A binder for this site must cover a helical surface where greasy side chains lie among polar and charged ones, burying the former without stranding the latter away from water. The target is a hemerythrin-like domain-containing protein from unclassified Betaproteobacteria, and the starting design is a 63-residue minibinder with two helices.

Target: MDEQHKALVACISSIEQAVAQYDRQAADAAIARLADLAQVHFTLEECLMRILDYPGLAEHADHHMQFSVHLGTLQERFLTTDIFRDRIEFLHQWWDTHVLKQDKSYALHFLKYTAMGKA

Starting design: MKSFLNPETKKIFEKFYEDFEEILKFIFKKSKKKMSKKKYRKIEEEKEIIMKLFEKLYKRLSQ

Folding the sequences together gives this model.
């Protein structure tokens, strides 16, 4: 999953670069790309959690929904530059927290699943 | 729209799926237990969800 997380972070950085260059069209394109990449990542992750009977699936899916909602607010037409920048910073912080905290719980369940011999 | 026509984006989706497949292979190789018919069906259902998502995204990329 680390390669998927790297691709998503790179996409967030592309949004920041577009905003810094005052290129609204490039920012909108990068946001749309981020939405598609995140949808694939979250779908694959949730599929694995269902296959592995991960008890934290509902909480994890709710966090994915929160990210998607926040990402949608970046597509609003009348955002000031300051509000737009603040929302992008929140995406970065959200992503860092999600990776550090949620991946640890999921990885521990994965190890327990393989040790118990369940398939 | 042009970002979705980029072959690099398709490669990234394919890498995401390959990572998913590798995790599944690792899990079932280490288990050594025979996979139940119910679990096998569940895995196929989840793969179908993923394939429908890719089909939708690839149609957009091809346009």
């Amino acid at each position: 999953m680390d390669e998927q997380h790297k691709a998503l972070v790179a996409c967030i950085s592309s949004i920041e670069q577009a905003v810094a260059q005052y290129d609204r069209q490039a920012a909108d394109a990068a946001i749309a790309r981020l939405a598609d990449l995140a949808q694939v990542h979250f779908t694959l992750e949730e599929c694995l959690m269902r296959i592995l009977d991960y008890p934290g699936l509902a909480e994890h899916a709710d966090h994915h929904m929160q990210f998607s909602v926040h990402l949608g607010t970046l597509q609003e037409r009348f955002l000031t530059t300051d509000i737009f920048r603040d929302r992008i910073e929140f995406l970065h912080q959200w992503w860092d927290t999600h990776v550090l905290k949620q991946d640890k719980s999921y990885a521990l369940h994965f190890l327990k699943y393989t040790a118990m011999g369940k398939a | 729209m042009k970002s979705f026509l980029n072959p690099e984006t398709k490669k990234i989706f394919e890498k995401f799926y390959e990572d998913f497949e590798e995790i599944l292979k690792f899990i079932f190789k280490k288990s050594k237990k025979k996979m139940s018919k119910k679990k096998y069906r569940k895995i196929e259902e989840e793969k179908e969800i993923i394939m429908k998502l890719f089909e939708k995204l690839y149609k957009r990329l091809s346009q």

All structures and binding outcomes here are computational estimates, and none has been measured. Each variant is compared with the working design, the best so far. Residues belong to the binder unless marked as the target's.

Problem. What does p.Phe16Thr/p.Phe28Lys/p.Glu46Asp do?

Solution. It is predicted to be very harmful, and no reliable complex emerges. In helix 1, Phe16 had covered target Gln4, Ala7, Val40, His41 and Leu44, while Phe28 only grazed the target. In helix 2, Glu46 had paired with target Arg50. The shorter threonine and aspartate may fail to reach these partners.

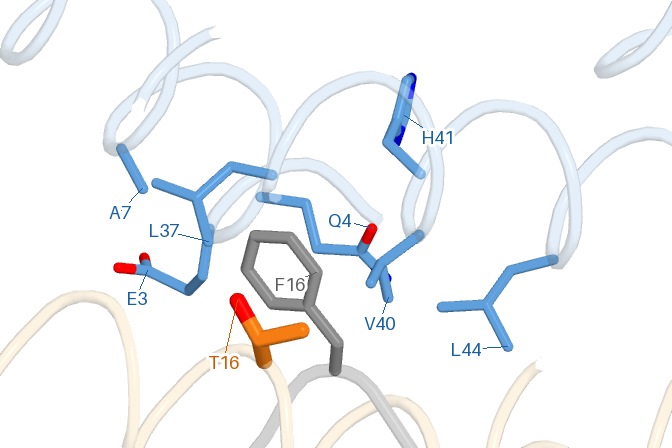
Binder p.Phe16Thr near target Val40, His41 and Leu44, with the old side chain gray, the new one orange and target residues blue. In every panel, a dashed line is a polar contact in that particular model; the text goes by what most predictions agree on, which may be fewer bonds.

Problem. How does p.Phe4Pro/p.Phe16Met/p.Lys42Leu fare?

Solution. The prediction is harmless, with no real gain. Loop position 4 has no lasting contact either way. Met16 keeps only target Gln4 and Val40, and Leu42 trades target Arg50 for Ile51. Greasy, flexible methionine may partly substitute for the ring.

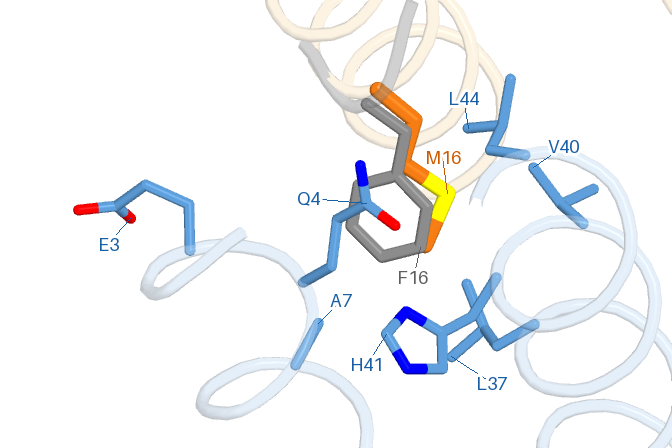
Binder p.Phe16Met near target Gln4 and Val40.

Problem. What follows from p.Glu46Asn/p.Leu57Lys?

Solution. This pair is also predicted to be harmless. Asn46 replaces the salt bridge to target Arg50 with a hydrogen bond. Lys57, in helix 2, adds a salt bridge to target Asp36 and a hydrogen bond to target Gln39. Loss and gain may cancel.

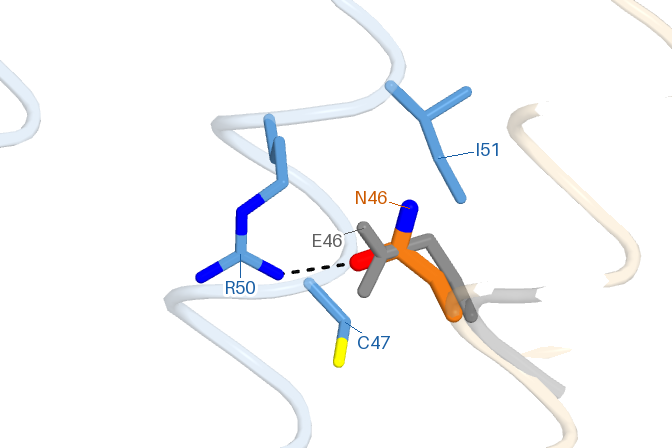
Binder p.Glu46Asn near target Cys47, Arg50 and Ile51.

Problem. What about p.Leu24His/p.Ser31Ala/p.Glu46Tyr?

Solution. Severe harm is predicted, and the binder finds no dependable position. Leu24 had rested against target Leu48 and Ile51, a greasy patch that may suit polar histidine poorly. Tyr46 also removes the charge that paired with target Arg50, while Ser31 had little contact to lose.

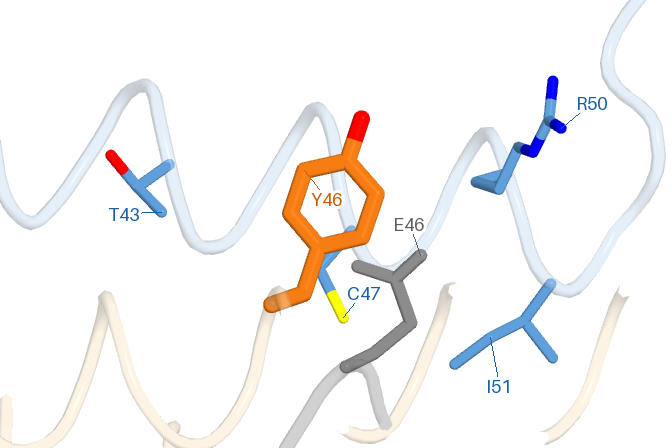
Binder p.Glu46Tyr near target Cys47, Arg50 and Ile51.

Problem. How does p.Phe28Leu/p.Ile43Val/p.Ile50Val compare?

Solution. It is predicted to be harmless, so the starting design stays. In helix 2, Val43 still meets target Ile51, and Val50 still meets target Leu44 and Cys47. Leu28 gives up only a glancing contact. Smaller hydrophobic residues seem adequate here.

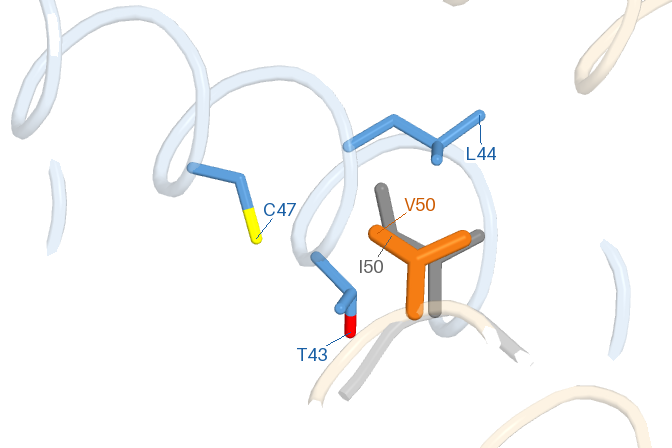
Binder p.Ile50Val near target Leu44 and Cys47.

Problem. What is the effect of p.Phe13Met/p.Lys39Val?

Solution. It is predicted to be helpful and becomes the working design. Met13, in helix 1, keeps target Val40 but leaves Asp36 and Leu37, and binder Thr9 now meets that leucine. Val39, in helix 2, gives up a salt bridge to target Asp53 and a hydrogen bond to the target's Ile51 backbone. These mostly lost contacts do not explain the gain.

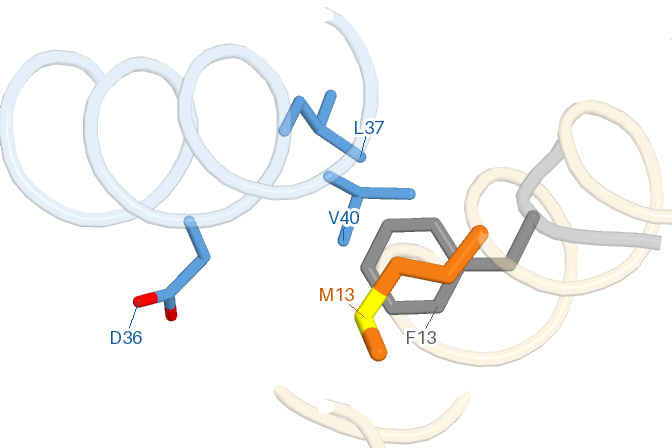
Binder p.Phe13Met near target Asp36, Leu37 and Val40.

Problem. What does p.Phe16Met/p.Lys42Leu do now?

Solution. This time the prediction is harmful. Met16 loses target Ala7 and His41, and Leu42 cannot keep the salt bridge that Lys42 now makes with target Asp53. With Lys39 gone, that bridge may matter more, which could explain why these mutations were tolerated earlier.

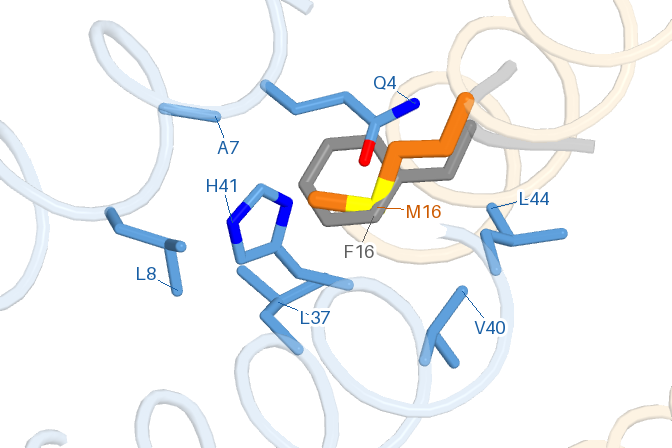
Binder p.Phe16Met near target Ala7, Val40 and His41.

Problem. How does p.Tyr17Val/p.Val39Ile/p.Phe54Ile fare?

Solution. It is predicted to be harmful. Positions 17 and 39 stay marginal, and Ile54 touches target Val40 as Phe54 did. The contacts offer no clear cause, though losing two aromatic rings might loosen the binder's own core.

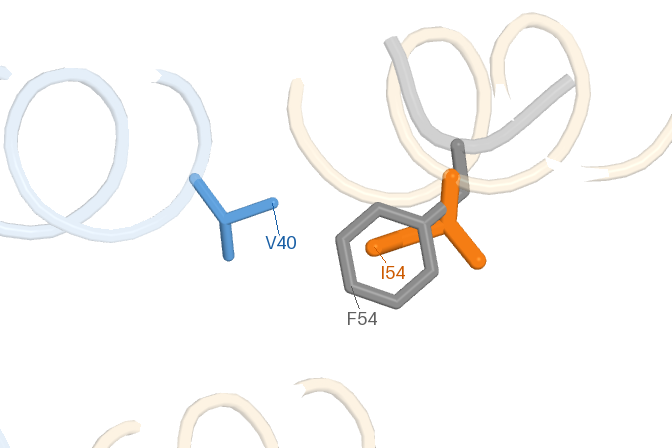
Binder p.Phe54Ile near target Val40.

Problem. What follows from p.Met13Ala/p.Ser31Phe?

Solution. A harmful effect is predicted. Phe31, late in helix 1, gains contact with target Tyr113 and Gly117, but Ala13 hardly reaches the target's Val40. The gap left by methionine may outweigh the added ring.

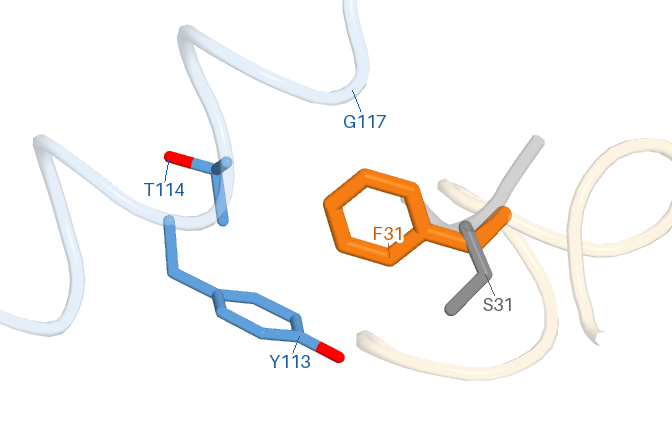
Binder p.Ser31Phe near target Tyr113 and Gly117.

Problem. What about p.Phe16Asp/p.Val39Thr/p.Glu46Tyr?

Solution. This too is predicted to be harmful. Asp16 hydrogen-bonds to target His41 but leaves Ala7, Leu37 and Val40, and a charge is probably costly on that greasy patch. Tyr46 keeps its neighbors without the salt bridge, and Thr39 has no lasting contact.

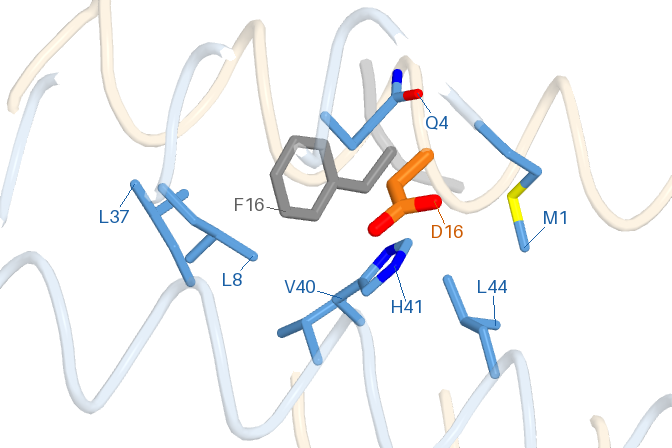
Binder p.Phe16Asp near target Val40, His41 and Leu44.

Problem. How does p.Phe16Thr/p.Lys42Asn/p.Leu53Phe compare?

Solution. The predicted harm is large, with no trustworthy complex. Thr16 again removes the ring, and Asn42 removes the charge facing target Asp53. In helix 2, Phe53 may crowd the space leucine filled against target Gln39, Val40 and Thr43.

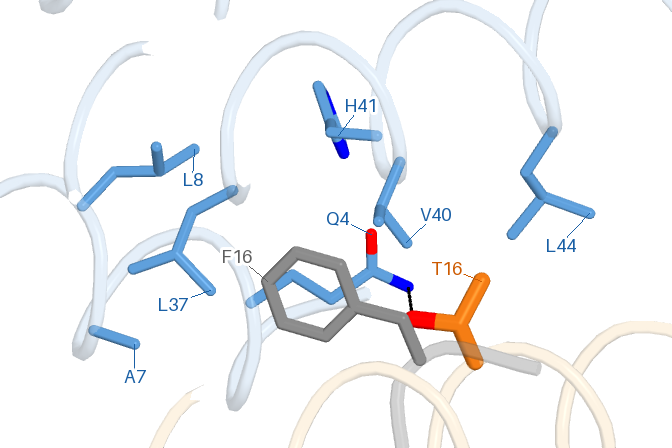
Binder p.Phe16Thr near target Leu37, Val40 and His41.

Problem. What is the effect of p.Ser31Phe/p.Val39Lys/p.Leu57Lys?

Solution. The prediction is helpful, and all three carry forward. Phe31 lies against target Tyr113 and Gly117, while Lys39 regains the target's Asp53 and Ile51 backbone. Where leucine only brushed the surface, Lys57 bonds with target Asp36 and Gln39 and touches Val40. Lysine's greasy stem and charged tip plausibly suit this mixed edge, but no mutation can claim the gain alone.

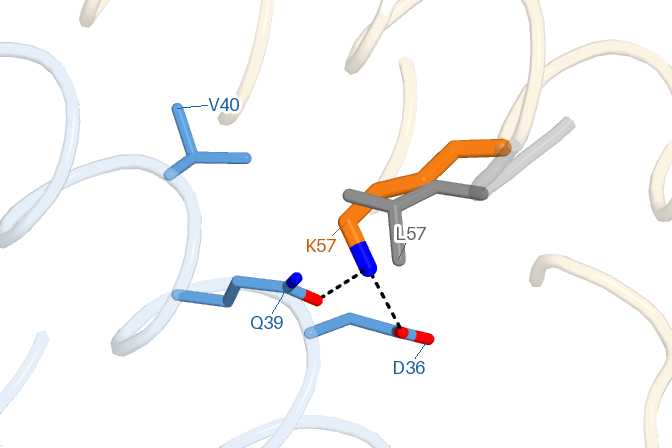
Binder p.Leu57Lys near target Asp36, Gln39 and Val40.

Problem. What does p.Met1Ser/p.Ile23Thr/p.Phe31Asn do?

Solution. It is predicted to be helpful and becomes the working design. Ser1, like the methionine before it, stays clear of the target. Thr23, in helix 1, keeps target Leu48 and Phe110 but loses the target's Met1, and Asn31 keeps only target Tyr113. Binder Leu24 regains target Leu48, yet the contacts give no firm reason for the gain.

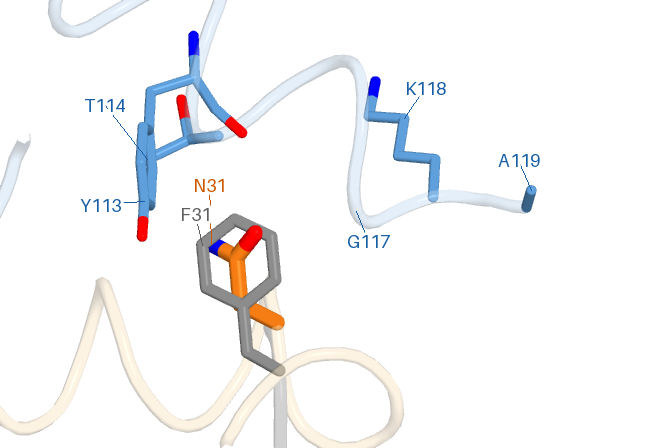
Binder p.Phe31Asn near target Tyr113 and Gly117.

Problem. How does p.Phe26Met/p.Asn31Phe/p.Ile50Gly fare?

Solution. Harm is predicted. Phe31 adds target Thr114 and Gly117, but Met26 loses that threonine, and Gly50 scarcely reaches target Leu44 and Cys47. Unlike the earlier valine, glycine probably leaves a hole and weakens helix 2.

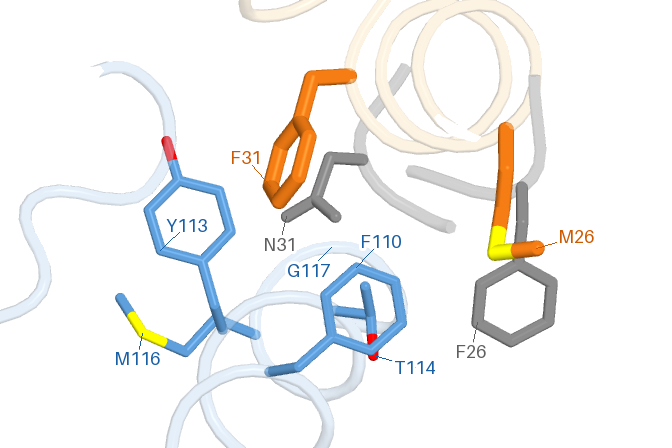
Binder p.Asn31Phe and p.Phe26Met near target Phe110, Tyr113 and Thr114.

Problem. What follows from p.Phe16Glu/p.Lys33Asn/p.Lys57Tyr?

Solution. It is predicted to be harmful. Like aspartate, Glu16 bonds to target His41 while abandoning Ala7, Leu37 and Val40. Tyr57 hydrogen-bonds to target Asp36 and Gln39 but forms no salt bridge, and Asn33 loses a faint contact. The new hydrogen bonds apparently cannot repay these losses.

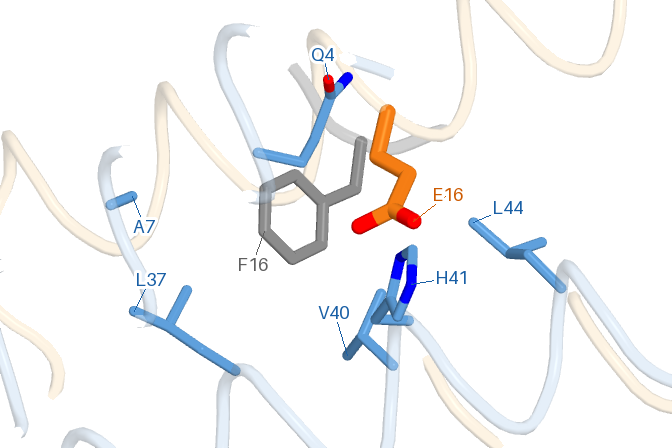
Binder p.Phe16Glu near target Val40, His41 and Leu44.

Problem. What about p.Lys2Pro/p.Tyr17Phe/p.Asp19Glu?

Solution. It is predicted to be very harmful. Pro2 stays off the target, and Phe17 gains contact with target Val40 and Leu44. Glu19, in helix 1, keeps target Gln4 and adds hydrogen bonds to the target's backbone from Met1 to Gln4. Binder Leu5 and Phe54 lose their contacts, but this hardly explains so large a drop.

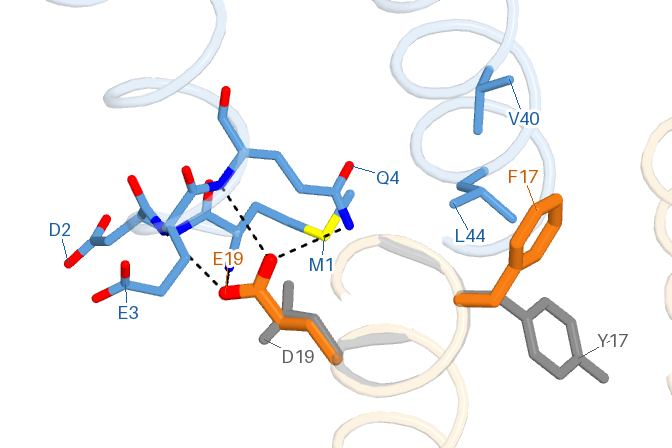
Binder p.Asp19Glu and p.Tyr17Phe near target Met1, Gln4, Val40 and Leu44.

Problem. How does p.Ile27Val/p.Lys39Met/p.Arg60Asp compare?

Solution. The prediction is strongly harmful. Val27 trades target Leu52 for Tyr113, and Met39 loses the bridge to target Asp53, though binder Lys42 takes it over. Asp60, late in helix 2, loses arginine's bridge to target Asp36 and may repel that acid. Since an earlier variant improved without Lys39, this charge reversal is a plausible suspect.

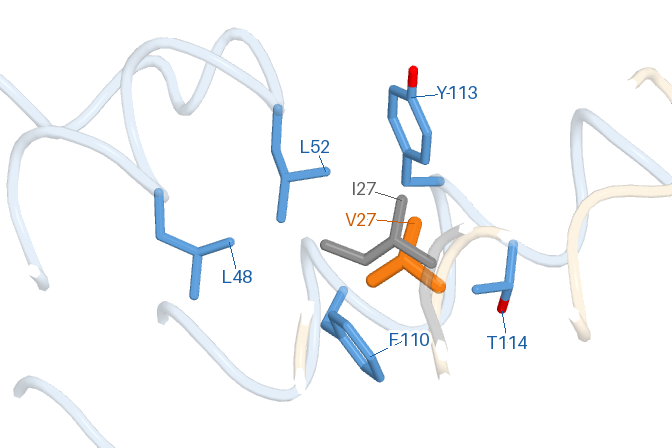
Binder p.Ile27Val near target Leu52, Phe110 and Tyr113.

Problem. What is the effect of p.Phe16Arg/p.Tyr17His/p.Ile43Met?

Solution. Great harm is predicted. Arg16 bonds to target His41 but leaves Ala7, Leu37 and Val40, while His17 and Met43 keep their old neighbors. The binder shifts, losing helix 1 contacts with target Leu48 and Phe110. A long, charged side chain at position 16 may be what displaces it.

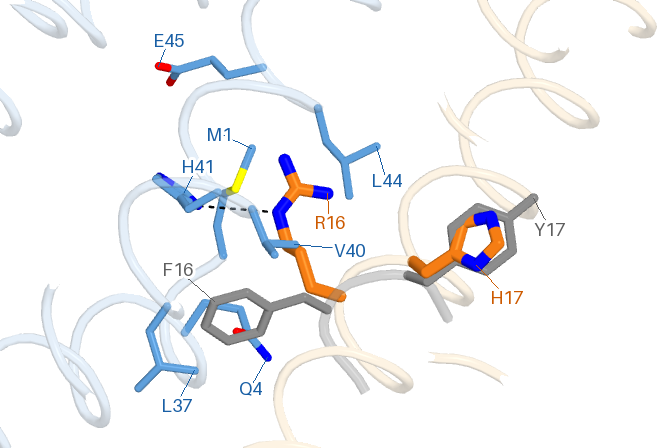
Binder p.Phe16Arg and p.Tyr17His near target Val40, His41 and Leu44.

The best design overall carries p.Met1Ser/p.Phe13Met/p.Ile23Thr/p.Ser31Asn/p.Leu57Lys, with Lys39 restored. It is predicted to bind far better than the start, and its interface is modelled with confidence.

Final design: SKSFLNPETKKIMEKFYEDFEETLKFIFKKNKKKMSKKKYRKIEEEKEIIMKLFEKKYKRLSQ

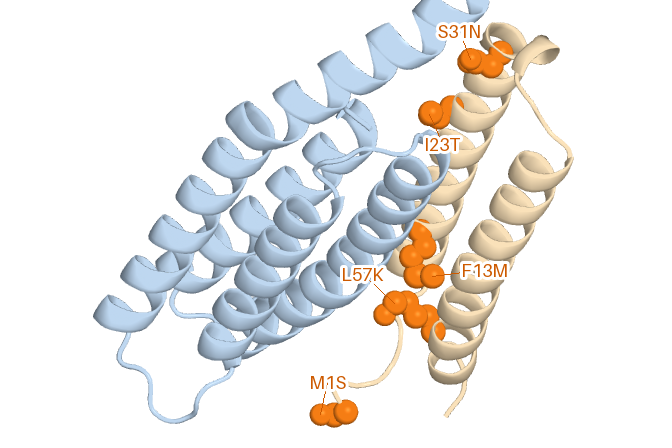
The final complex, with the target pale blue, the binder pale orange and side chains that differ from the start as orange spheres.

The predictions favor a hydrophobic center with matched charges around it, though every mutation was tested in company. Phenylalanine is preferred at 16, over target Leu37, Val40 and His41. Met13, Phe20, Leu24, Phe26, Ile27, Leu53 and Phe54 extend the greasy face toward target Leu44, Leu48 and Phe110. Positions 43 and 50 accept isoleucine or valine, and 23 and 31 accept modest polar residues.

At the edges, the favored design sets Lys57 and Arg60 against target Asp36, Lys39 or Lys42 against target Asp53, and Asp19 against target Gln4. Glu46 pairs with target Arg50, though a variant with asparagine there is tolerated. The predictions argue against small or charged residues at 16, alanine at 13, histidine at 24, glycine at 50 and an acid at 60, and against assuming that more contacts make a better design.